Scientist: The target is dihydrofolate reductase from Nocardiaceae, an enzyme of folate metabolism.

Its sequence is: MSAPREVGLIWAQSSNLKIGEAGRIPWEVPEDMARFKAVTMNHPVIMGRKTWESLPERFRPLPGRRNIVVTRNRSLEAPGAETCGGVDEALALVGDETVWIIGGGEIYRSAMPFATTLHVTEIDVEVPGDTDAPTVEGDWIKKTGDWLTSRVDGRQFRYVEYGKPTQTV

The starting design, a 66-residue minibinder, is: MPTLEEVKERLRMYHRMIMMVLPDDPEGGGLREEFLEEFKEAFKLLKELGSEEDRERYQRQLDAIQ

Predicted starting complex, target first:
Amino acid sequence: MSAPREVGLIWAQSSNLKIGEAGRIPWEVPEDMARFKAVTMNHPVIMGRKTWESLPERFRPLPGRRNIVVTRNRSLEAPGAETCGGVDEALALVGDETVWIIGGGEIYRSAMPFATTLHVTEIDVEVPGDTDAPTVEGDWIKKTGDWLTSRVDGRQFRYVEYGKPTQTV
Amino acid sequence: MPTLEEVKERLRMYHRMIMMVLPDDPEGGGLREEFLEEFKEAFKLLKELGSEEDRERYQRQLDAIQ
């Protein structure tokens, strides 16, 4: 099967490279929440079991998006979502559609070899956080947006996009 | 009786669901509208339990989702 047209990873990270997992995000940047929705809406999303279970039951699956949950637990009940055993299987289920990997940390790391774009929000705060952001290494082209100020708590943040140099990697 | 922190957690959860999860259909009257109303009810409790800074912070969140 051909790879998806675009395989994106999307996350937000602190200045000391921590990501939040559902229910444990120490910052609130509503602008980034709205961006997450705008980017992922109407696209398939791939997530790990912990991320799936962190969603309130009333909002599983995430509405308006095809939900795919990566788990090795064959008995996992995920009503409204598809389950599979790995990111490679999840991408095969998606086919050639643009898809977004939405967490958590293990799933980002597993998906990184397949990624064609990364959408990273940098939050200008240091937090103790329990989950490290994935390492971004290699030949990415980085486009860094201007620093913005959140209307809710004055938190500084910016959008950073990574793409591949040749678009054929 | 909820604590201030429990009220804040509810407010953050409702706000996150509206901003990140639910479709933008304010005229639909579905889950989004239900969560907006739940936010407003929790905000009444926040106003009784919280500081002036708390009230200002969550008023800004309410303004973002109305």
């Amino acid at each position: 099967m051909s790879a998806p047209r675009e395989v994106g990873l999307i996350w937000a990270q602190s200045s000391n490279l921590k990501i939040g997992e559902a229910g444990r995000i120490p910052w609130e940047v509503p602008e980034d929440m709205a961006r997450f929705k705008a980017v992922t809406m109407n696209h398939p999303v791939i997530m790990g079991r912990k991320t799936w279970e962190s969603l309130p039951e009333r909002f599983r699956p995430l509405p308006g998006r095809r939900n795919i949950v990566v788990t090795r637990n064959r008995s996992l009940e995920a009503p409204g979502a598809e389950t599979c055993g790995g990111v490679d299987e999840a991408l095969a289920l998606v086919g050639d559609e643009t898809v977004w990997i939405i967490g958590g940390g293990e799933i980002y790391r597993s998906a990184m070899p397949f990624a064609t774009t990364l959408h990273v929000t940098e939050i200008d705060v240091e937090v103790p956080g329990d989950t490290d952001a994935p390492t971004v290494e290699g030949d990415w082209i980085k486009k860094t947006g201007d620093w913005l100020t959140s209307r809710v708590d004055g938190r500084q943040f910016r959008y950073v996009e990574y793409g591949k140099p040749t678009q054929t990697v | 009786m909820p604590t201030l922190e429990e009220v804040k957690e509810r407010l953050r959860m409702y706000h996150r669901m509206i901003m990140m999860v639910l479709p933008d259909d304010p005229e639909g009257g579905g889950l989004r509208e239900e969560f907006l109303e739940e936010f407003k009810e929790a905000f009444k409790l926040l106003k009784e339990l919280g500081s002036e800074e708390d009230r200002e912070r969550y008023q800004r969140q309410l303004d973002a989702i109305q």

Where does it sit?

Colleague: It covers a largely nonpolar patch formed by the target's Pro30, Met33, Phe36, Phe59, Leu62 and Pro63. Around this lie the target's charged Glu28, Lys37, Arg58 and Arg65, and a loop carrying Arg151, Val152 and Asp153. All structures and binding effects here are computed, not measured. Each mutant is compared with the template, meaning the best design so far.

Scientist: Would p.Arg57Glu leave the binder binding any differently from the template?

Colleague: Yes, more weakly, by prediction. Arg57, in the binder's fourth helix, forms a salt bridge with target Asp153. Glutamate would put like charges together, a plausible cause, though the mutant has no reliable pose.

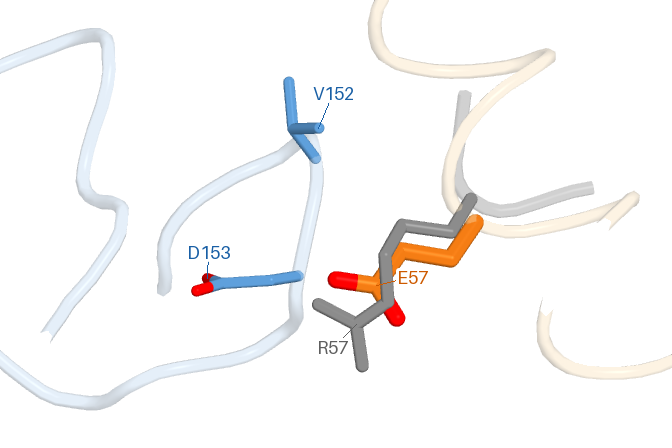
The p.Arg57Glu edit, with the old side chain gray, the new one orange, and target Val152 and Asp153 blue. Each close-up shows one of several predicted models, with close polar atoms joined by dashes; the discussion ignores those that don't recur across predictions.

Scientist: If the binder carried p.Met19Phe, would binding get stronger?

Colleague: No, it is predicted to weaken instead. Met19, in the binder's first helix, rests against target Pro30 and Met33. A rigid ring may fit there less readily than a flexible chain, but the new contacts are uncertain.

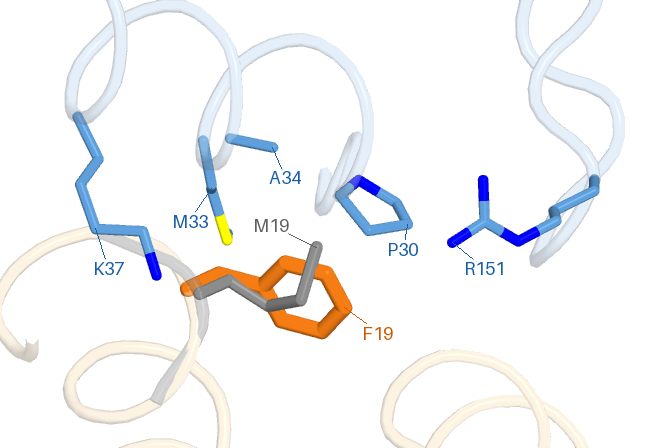
The p.Met19Phe edit near target Pro30, Met33 and Ala34.

Scientist: Does p.Val21Glu/p.Phe35Gln give better affinity?

Colleague: No, poorer predicted affinity. Binder Val21 nestles among target Phe59, Leu62 and Pro63, while Phe35, in the binder's third helix, meets target Arg58 and Phe59. Polar replacements probably suit this greasy patch badly, although the pose is unresolved and neither edit can be blamed alone.

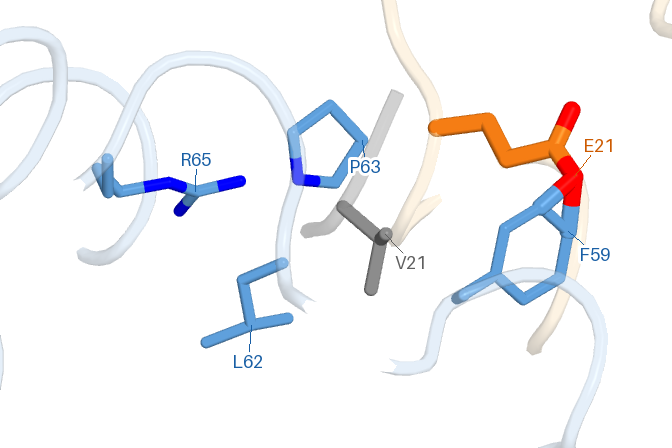
The p.Val21Glu edit near target Phe59, Leu62, Pro63 and Arg65.

Scientist: Is p.Arg12Lys/p.Leu31Ile expected to enhance or reduce affinity?

Colleague: It is expected to do neither. Binder Arg12 pairs with target Glu28, and binder Leu31 touches target Phe59. Keeping the charge of one and the nonpolar character of the other may suffice, but the mutant cannot be placed with confidence.

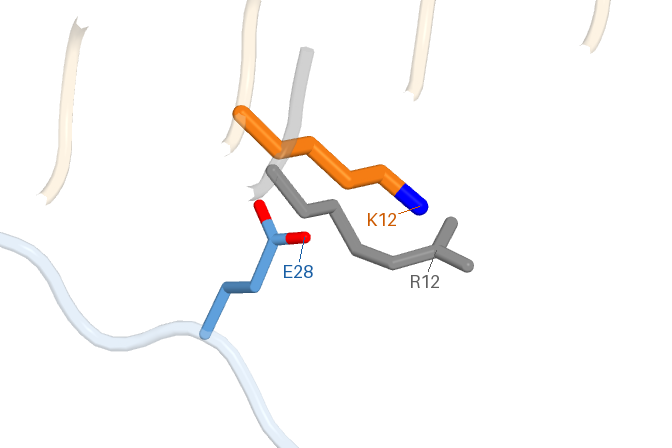
The p.Arg12Lys edit beside target Glu28.

Scientist: Is the p.Glu56Ala mutant predicted to be the better binder?

Colleague: No, it is predicted to be comparable. Neither residue at this fourth-helix position keeps a steady contact with the target, so trimming the side chain presumably costs little.

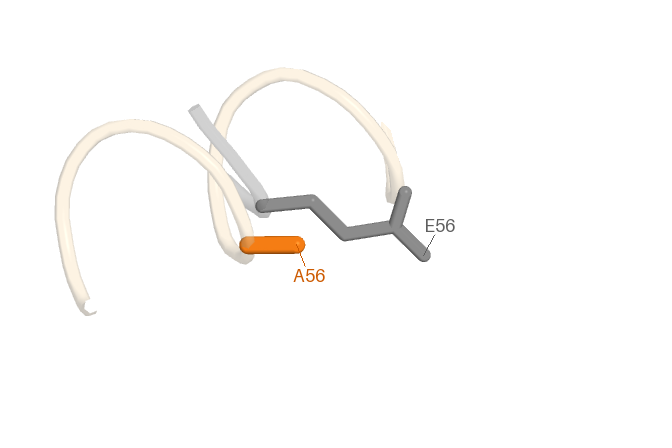
The p.Glu56Ala edit, with no target residue close enough to draw.

Scientist: Is the p.Leu31Thr/p.Glu38Arg mutant a weaker or stronger partner?

Colleague: Apparently neither, as modelled. In the binder's third helix, Leu31 touches target Phe59 and Glu38 forms a salt bridge with target Arg58. Reversing that charge looks costly, so the old contacts don't explain the result, and the new pose is uncertain.

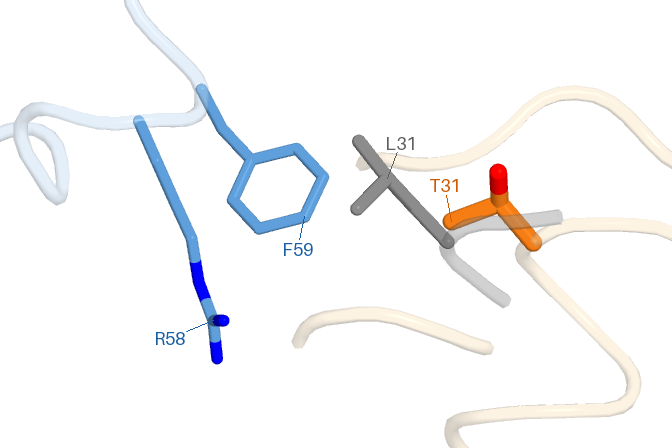
The p.Leu31Thr edit near target Arg58 and Phe59.

Scientist: Would p.Gln61Met make the binder bind any differently?

Colleague: Yes, more strongly in the prediction, and it becomes the template. Gln61, in the binder's fourth helix, hydrogen-bonds to target Glu28 and touches target Val152. Methionine keeps only the valine contact, which may suit its nonpolar chain better. The gain comes despite binder Arg12 and Glu34 losing their salt bridges and binder Leu31 leaving target Phe59, so the contacts explain it only partly.

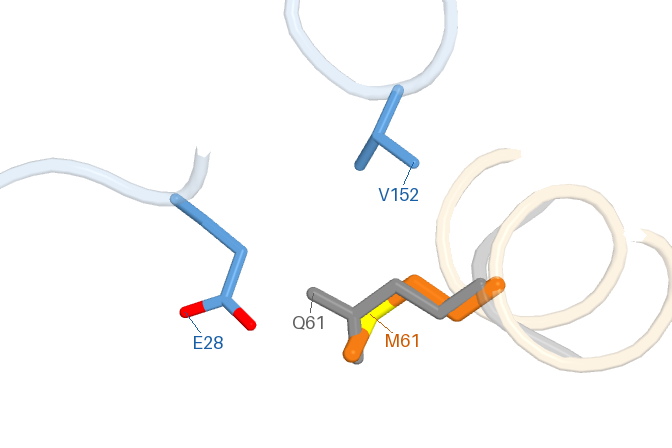
The p.Gln61Met edit near target Glu28 and Val152.

Scientist: With p.Pro23Glu, would binding get stronger?

Colleague: No, predicted binding would weaken sharply. Pro23, in the loop after the binder's first helix, lies against target Pro63. Its ring may hold the loop in shape as a flexible, charged residue cannot, though no dependable pose emerges.

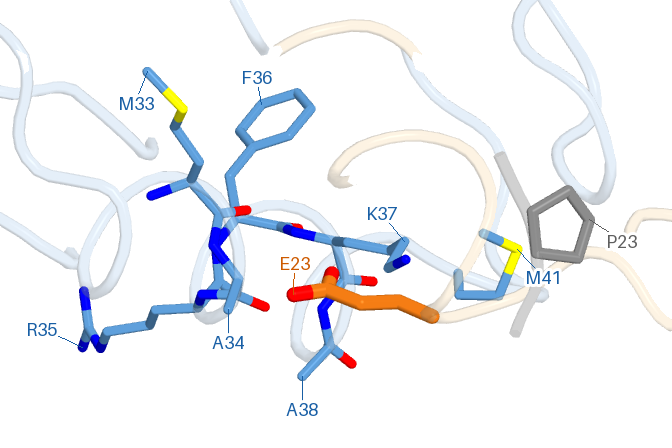
The p.Pro23Glu mutant laid onto the earlier design's pose, with target Phe36, Lys37 and Met41.

Scientist: Does p.Met17Ile give better affinity than the template has?

Colleague: Yes, better computed affinity, and the edit is carried forward. Both residues reach from the first helix to target Phe59. Shorter, branched isoleucine may meet the ring with less flexibility to lose, but the unchanged contact doesn't settle the reason.

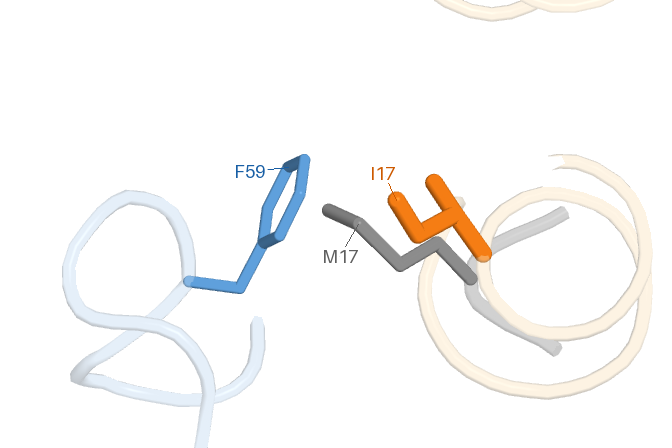
The p.Met17Ile edit beside target Phe59.

Scientist: Is p.His15Lys/p.Arg60Tyr expected to be affinity-enhancing or affinity-reducing?

Colleague: It is expected to be strongly reducing. Binder His15 lies over target Pro30 and Met33, while binder Arg60 hydrogen-bonds to the backbone of target Arg151 and Val152. Either set of contacts could be disrupted, and the mutant has no trustworthy pose to show which.

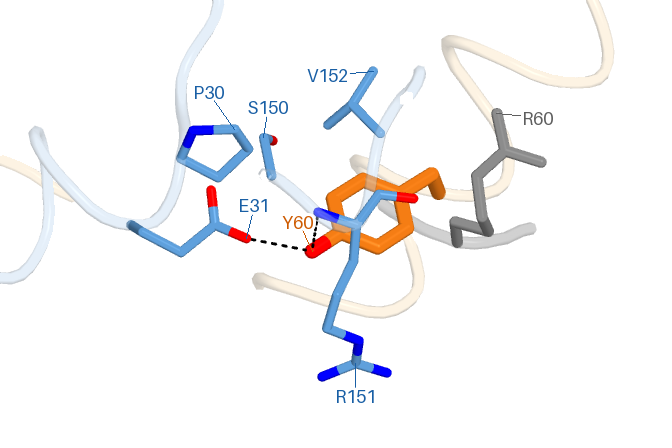
The p.Arg60Tyr edit near target Pro30, Arg151 and Val152.

Scientist: Is the p.Arg12Lys/p.Arg57Tyr mutant predicted to bind better?

Colleague: Yes, it is predicted better, and both edits join the template. Binder Lys12 touches target Glu28 as arginine does. Binder Tyr57 trades the salt bridge for contact across target Glu28, Val152 and Asp153. That broad ring contact may be the advantage, but neither edit appears alone, so the credit stays with the pair.

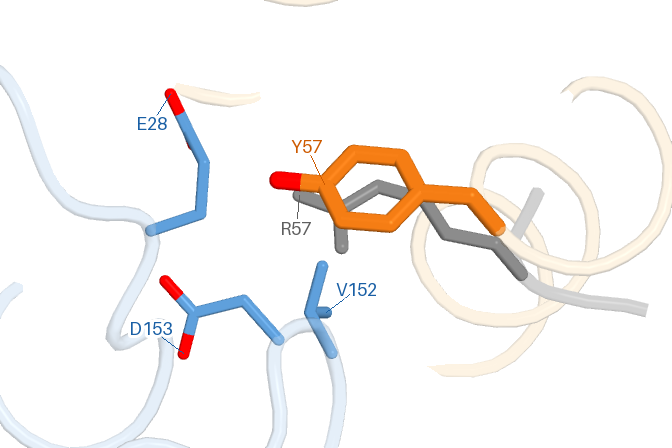
The p.Arg57Tyr edit near target Glu28, Val152 and Asp153.

Scientist: Does p.Ile17Trp/p.Met61Trp make a weaker or stronger partner?

Colleague: Much weaker, it appears from the prediction. Binder Trp17 reaches target Pro56 as well as Phe59, and binder Trp61 adds target Pro30 and Met33 to Glu28 and Val152. However, binder His15 loses its hold on that same proline and methionine, and binder Met19 loses a backbone hydrogen bond to target Lys37. The bulky rings seem to gain contacts by displacing their neighbours.

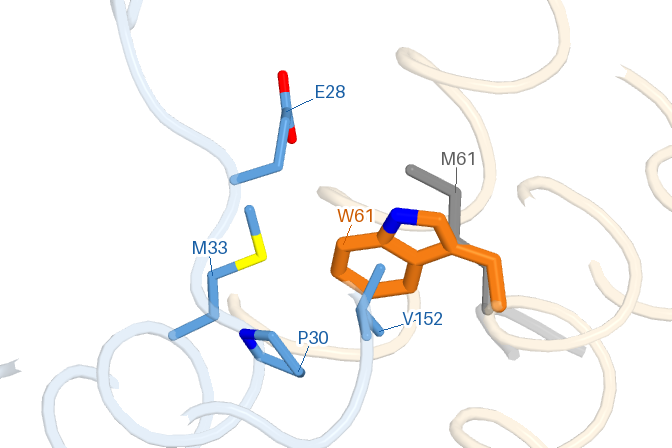
The p.Met61Trp edit near target Glu28, Pro30, Met33 and Val152.

Scientist: Would p.His15Tyr change how the binder binds?

Colleague: Yes, it is modelled to bind more weakly. Tyrosine keeps histidine's contacts with target Pro30 and Met33, and binder Met19 even gains one with target Ala34. The larger ring may fit less comfortably, but the contacts don't account for the loss.

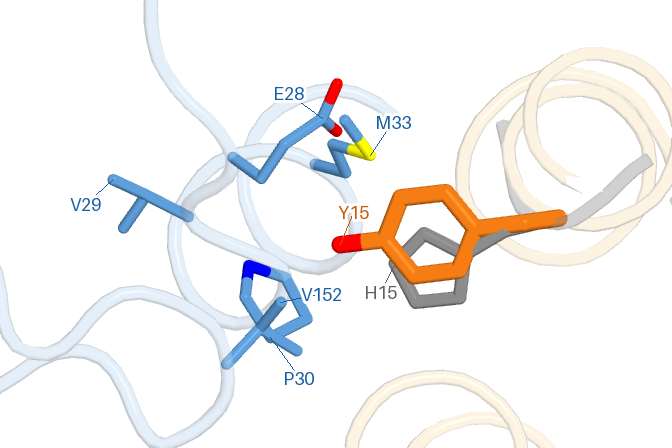
The p.His15Tyr edit near target Glu28, Pro30 and Met33.

Scientist: If the binder carried p.Pro26Glu/p.Ala64Val, would binding get stronger?

Colleague: Yes, it is predicted to, and this mutant becomes the template. In the binder's fourth helix, Ala64 touches only target Pro30, whereas valine also reaches target Arg151. Position 26, in the binder's second helix, has no lasting target contact before or after. Valine's extra surface may help, but an indirect effect of the glutamate cannot be excluded.

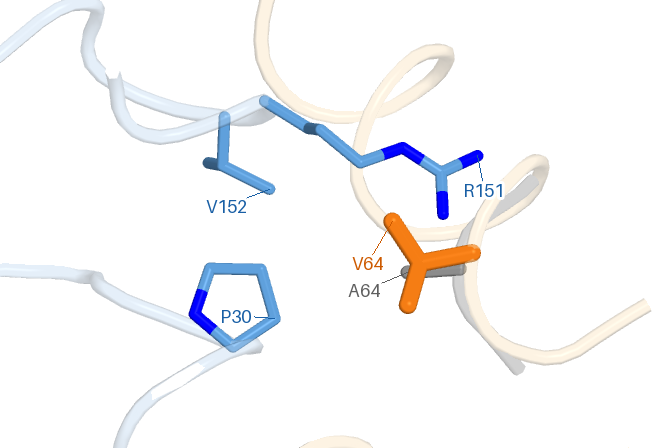
The p.Ala64Val edit near target Pro30, Arg151 and Val152.

Scientist: Does p.Arg60Tyr by itself give better affinity?

Colleague: No, far poorer predicted affinity. Tyrosine still touches target Val152 but lacks arginine's hydrogen bond to its backbone, and binder Val64 comes away from target Pro30 and Arg151. Arginine thus seems to fasten the fourth helix to the target's loop. This edit could also account for the earlier loss alongside p.His15Lys.

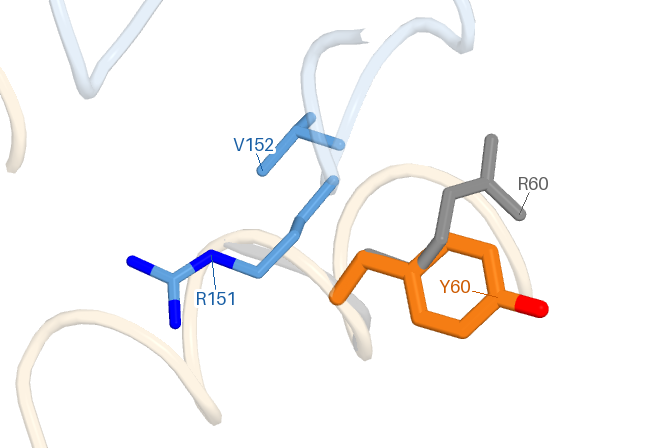
The p.Arg60Tyr edit beside target Arg151 and Val152.

Scientist: Is p.Ile17Leu/p.Met20Asn expected to raise or lower affinity?

Colleague: It is expected to lower it greatly. Binder Leu17 keeps the contact with target Phe59. Binder Asn20 still meets target Met33 and Phe36, but methionine's backbone hydrogen bond to target Arg65 gives way to a bond to the backbone of target Met33. Binder Val64 also loses target Arg151. A short polar residue may fill methionine's nonpolar niche poorly, though leucine could share the blame.

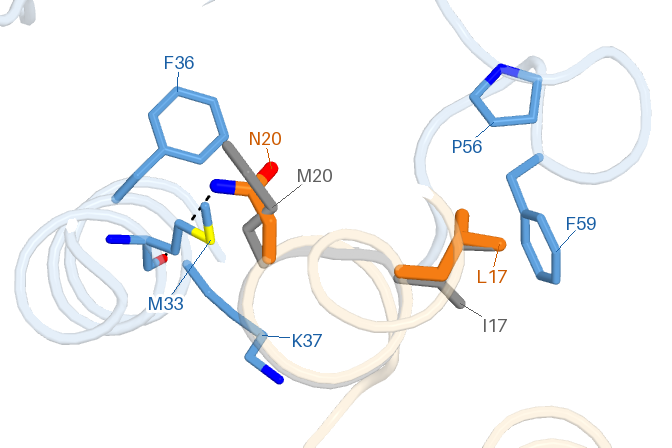
The p.Ile17Leu/p.Met20Asn edits near target Met33, Phe36 and Phe59.

Scientist: Is the p.Val21Pro mutant predicted to be the better binder?

Colleague: No, it is predicted far worse. Val21 ends the binder's first helix, contacting target Phe59, Leu62 and Pro63 while its backbone hydrogen-bonds to target Arg65. Proline lacks an amide hydrogen and restricts the backbone, so it may distort this turn. Where the mutant sits is unclear.

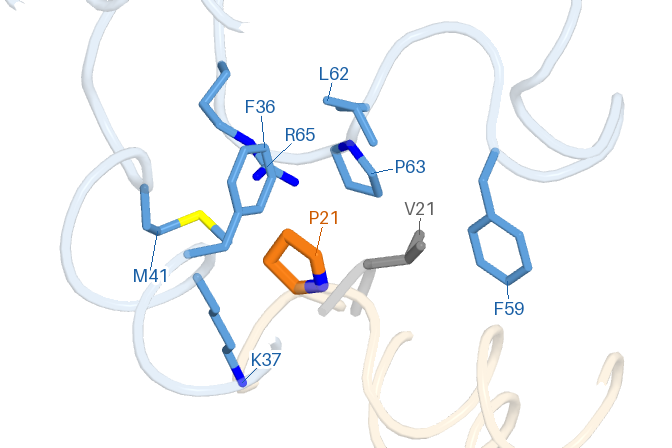
The p.Val21Pro edit near target Phe59, Leu62, Pro63 and Arg65.

Scientist: Is the p.Leu22Ser mutant a weaker or stronger partner?

Colleague: Far weaker, as computed. Leu22, in the binder's loop, leans on target Phe59 and makes a backbone hydrogen bond to target Lys37. Serine only grazes target Lys37 and Met41. The lysine also loses its bond to binder Ile18 and gains one to binder Val21, which leaves target Leu62, while binder Met13 and Ile17 reach target Pro56. Leucine's bulk probably keeps the whole segment seated.

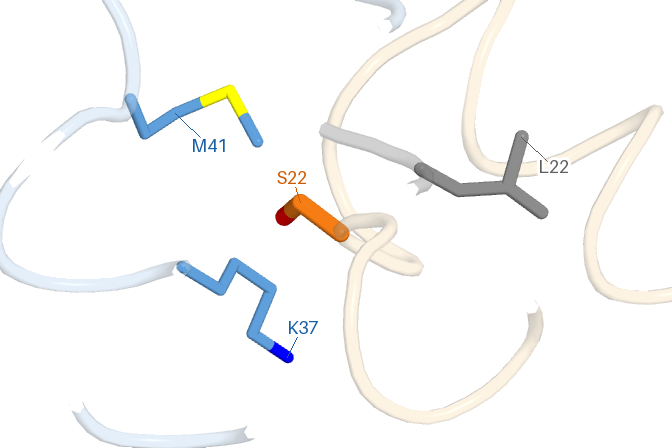
The p.Leu22Ser edit, with the old binder laid onto the new pose, near target Lys37 and Met41.

Scientist: Would p.Phe35Leu leave binding any different from the template's?

Colleague: No, essentially no different in the prediction. Leucine keeps the contact with target Phe59 but not with target Arg58. Binder Val21 and Leu22 lose touch with target Phe59, while binder Ile17 gains target Pro56. A smaller nonpolar residue seems adequate, but the template keeps phenylalanine.

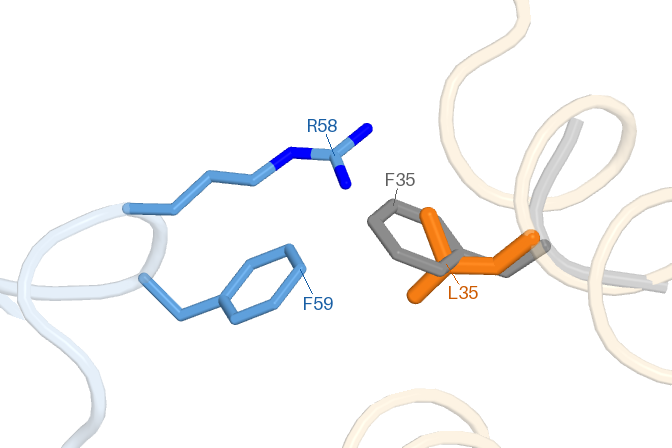
The p.Phe35Leu edit near target Arg58 and Phe59.

Scientist: Which design comes out best overall?

Colleague: The one carrying p.Arg12Lys/p.Met17Ile/p.Pro26Glu/p.Arg57Tyr/p.Gln61Met/p.Ala64Val. It is predicted to bind far better than the starting design, and its interface is modelled with confidence.

Its sequence is: MPTLEEVKERLKMYHRIIMMVLPDDEEGGGLREEFLEEFKEAFKLLKELGSEEDREYYQRMLDVIQ

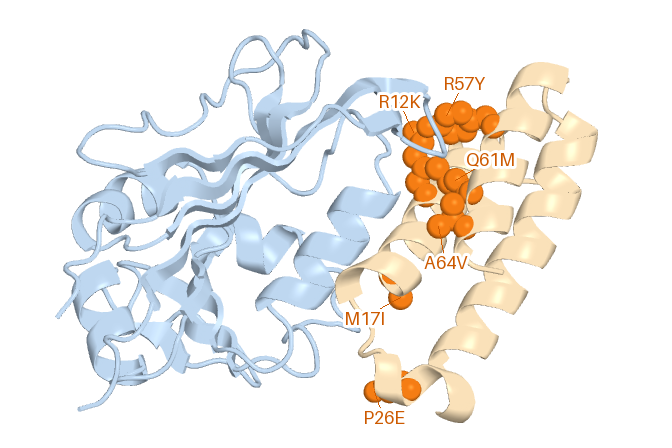
The whole final complex, with the target pale blue, the binder pale orange, and side chains that differ from the start as orange spheres.

Scientist: What does this target want from a binder?

Colleague: The predictions favor a mostly nonpolar face on the first helix and its following loop. Binder His15, Met19 and Met20 cover the target's Pro30, Met33 and Phe36, while binder Ile17, Val21, Leu22 and Pro23 cover its Phe59, Leu62 and Pro63, supported by phenylalanine or leucine at binder position 35. Hydrogen bonds join the binder's backbone to target Lys37 and Arg65. Binder Arg16, Asp24 and Glu34 add salt bridges to target Glu28, Lys37 and Arg58 respectively, though no mutant tests them.

On the binder's fourth helix, the predictions favor Arg60 for bonding to the backbone of target Val152, surrounded by uncharged side chains: Met61, plus Tyr57 and Val64, each supported only as part of a pair.

They disfavor glutamate at binder positions 57 and 23, phenylalanine at 19, tyrosine at 15 or 60, proline at 21 and serine at 22. Paired edits also warn against tryptophans at 17 and 61, and polar residues at 20, 21 and 35. Overall, they favor nonpolar side chains sized to fit without disturbing neighbouring contacts or the backbone hydrogen bonds.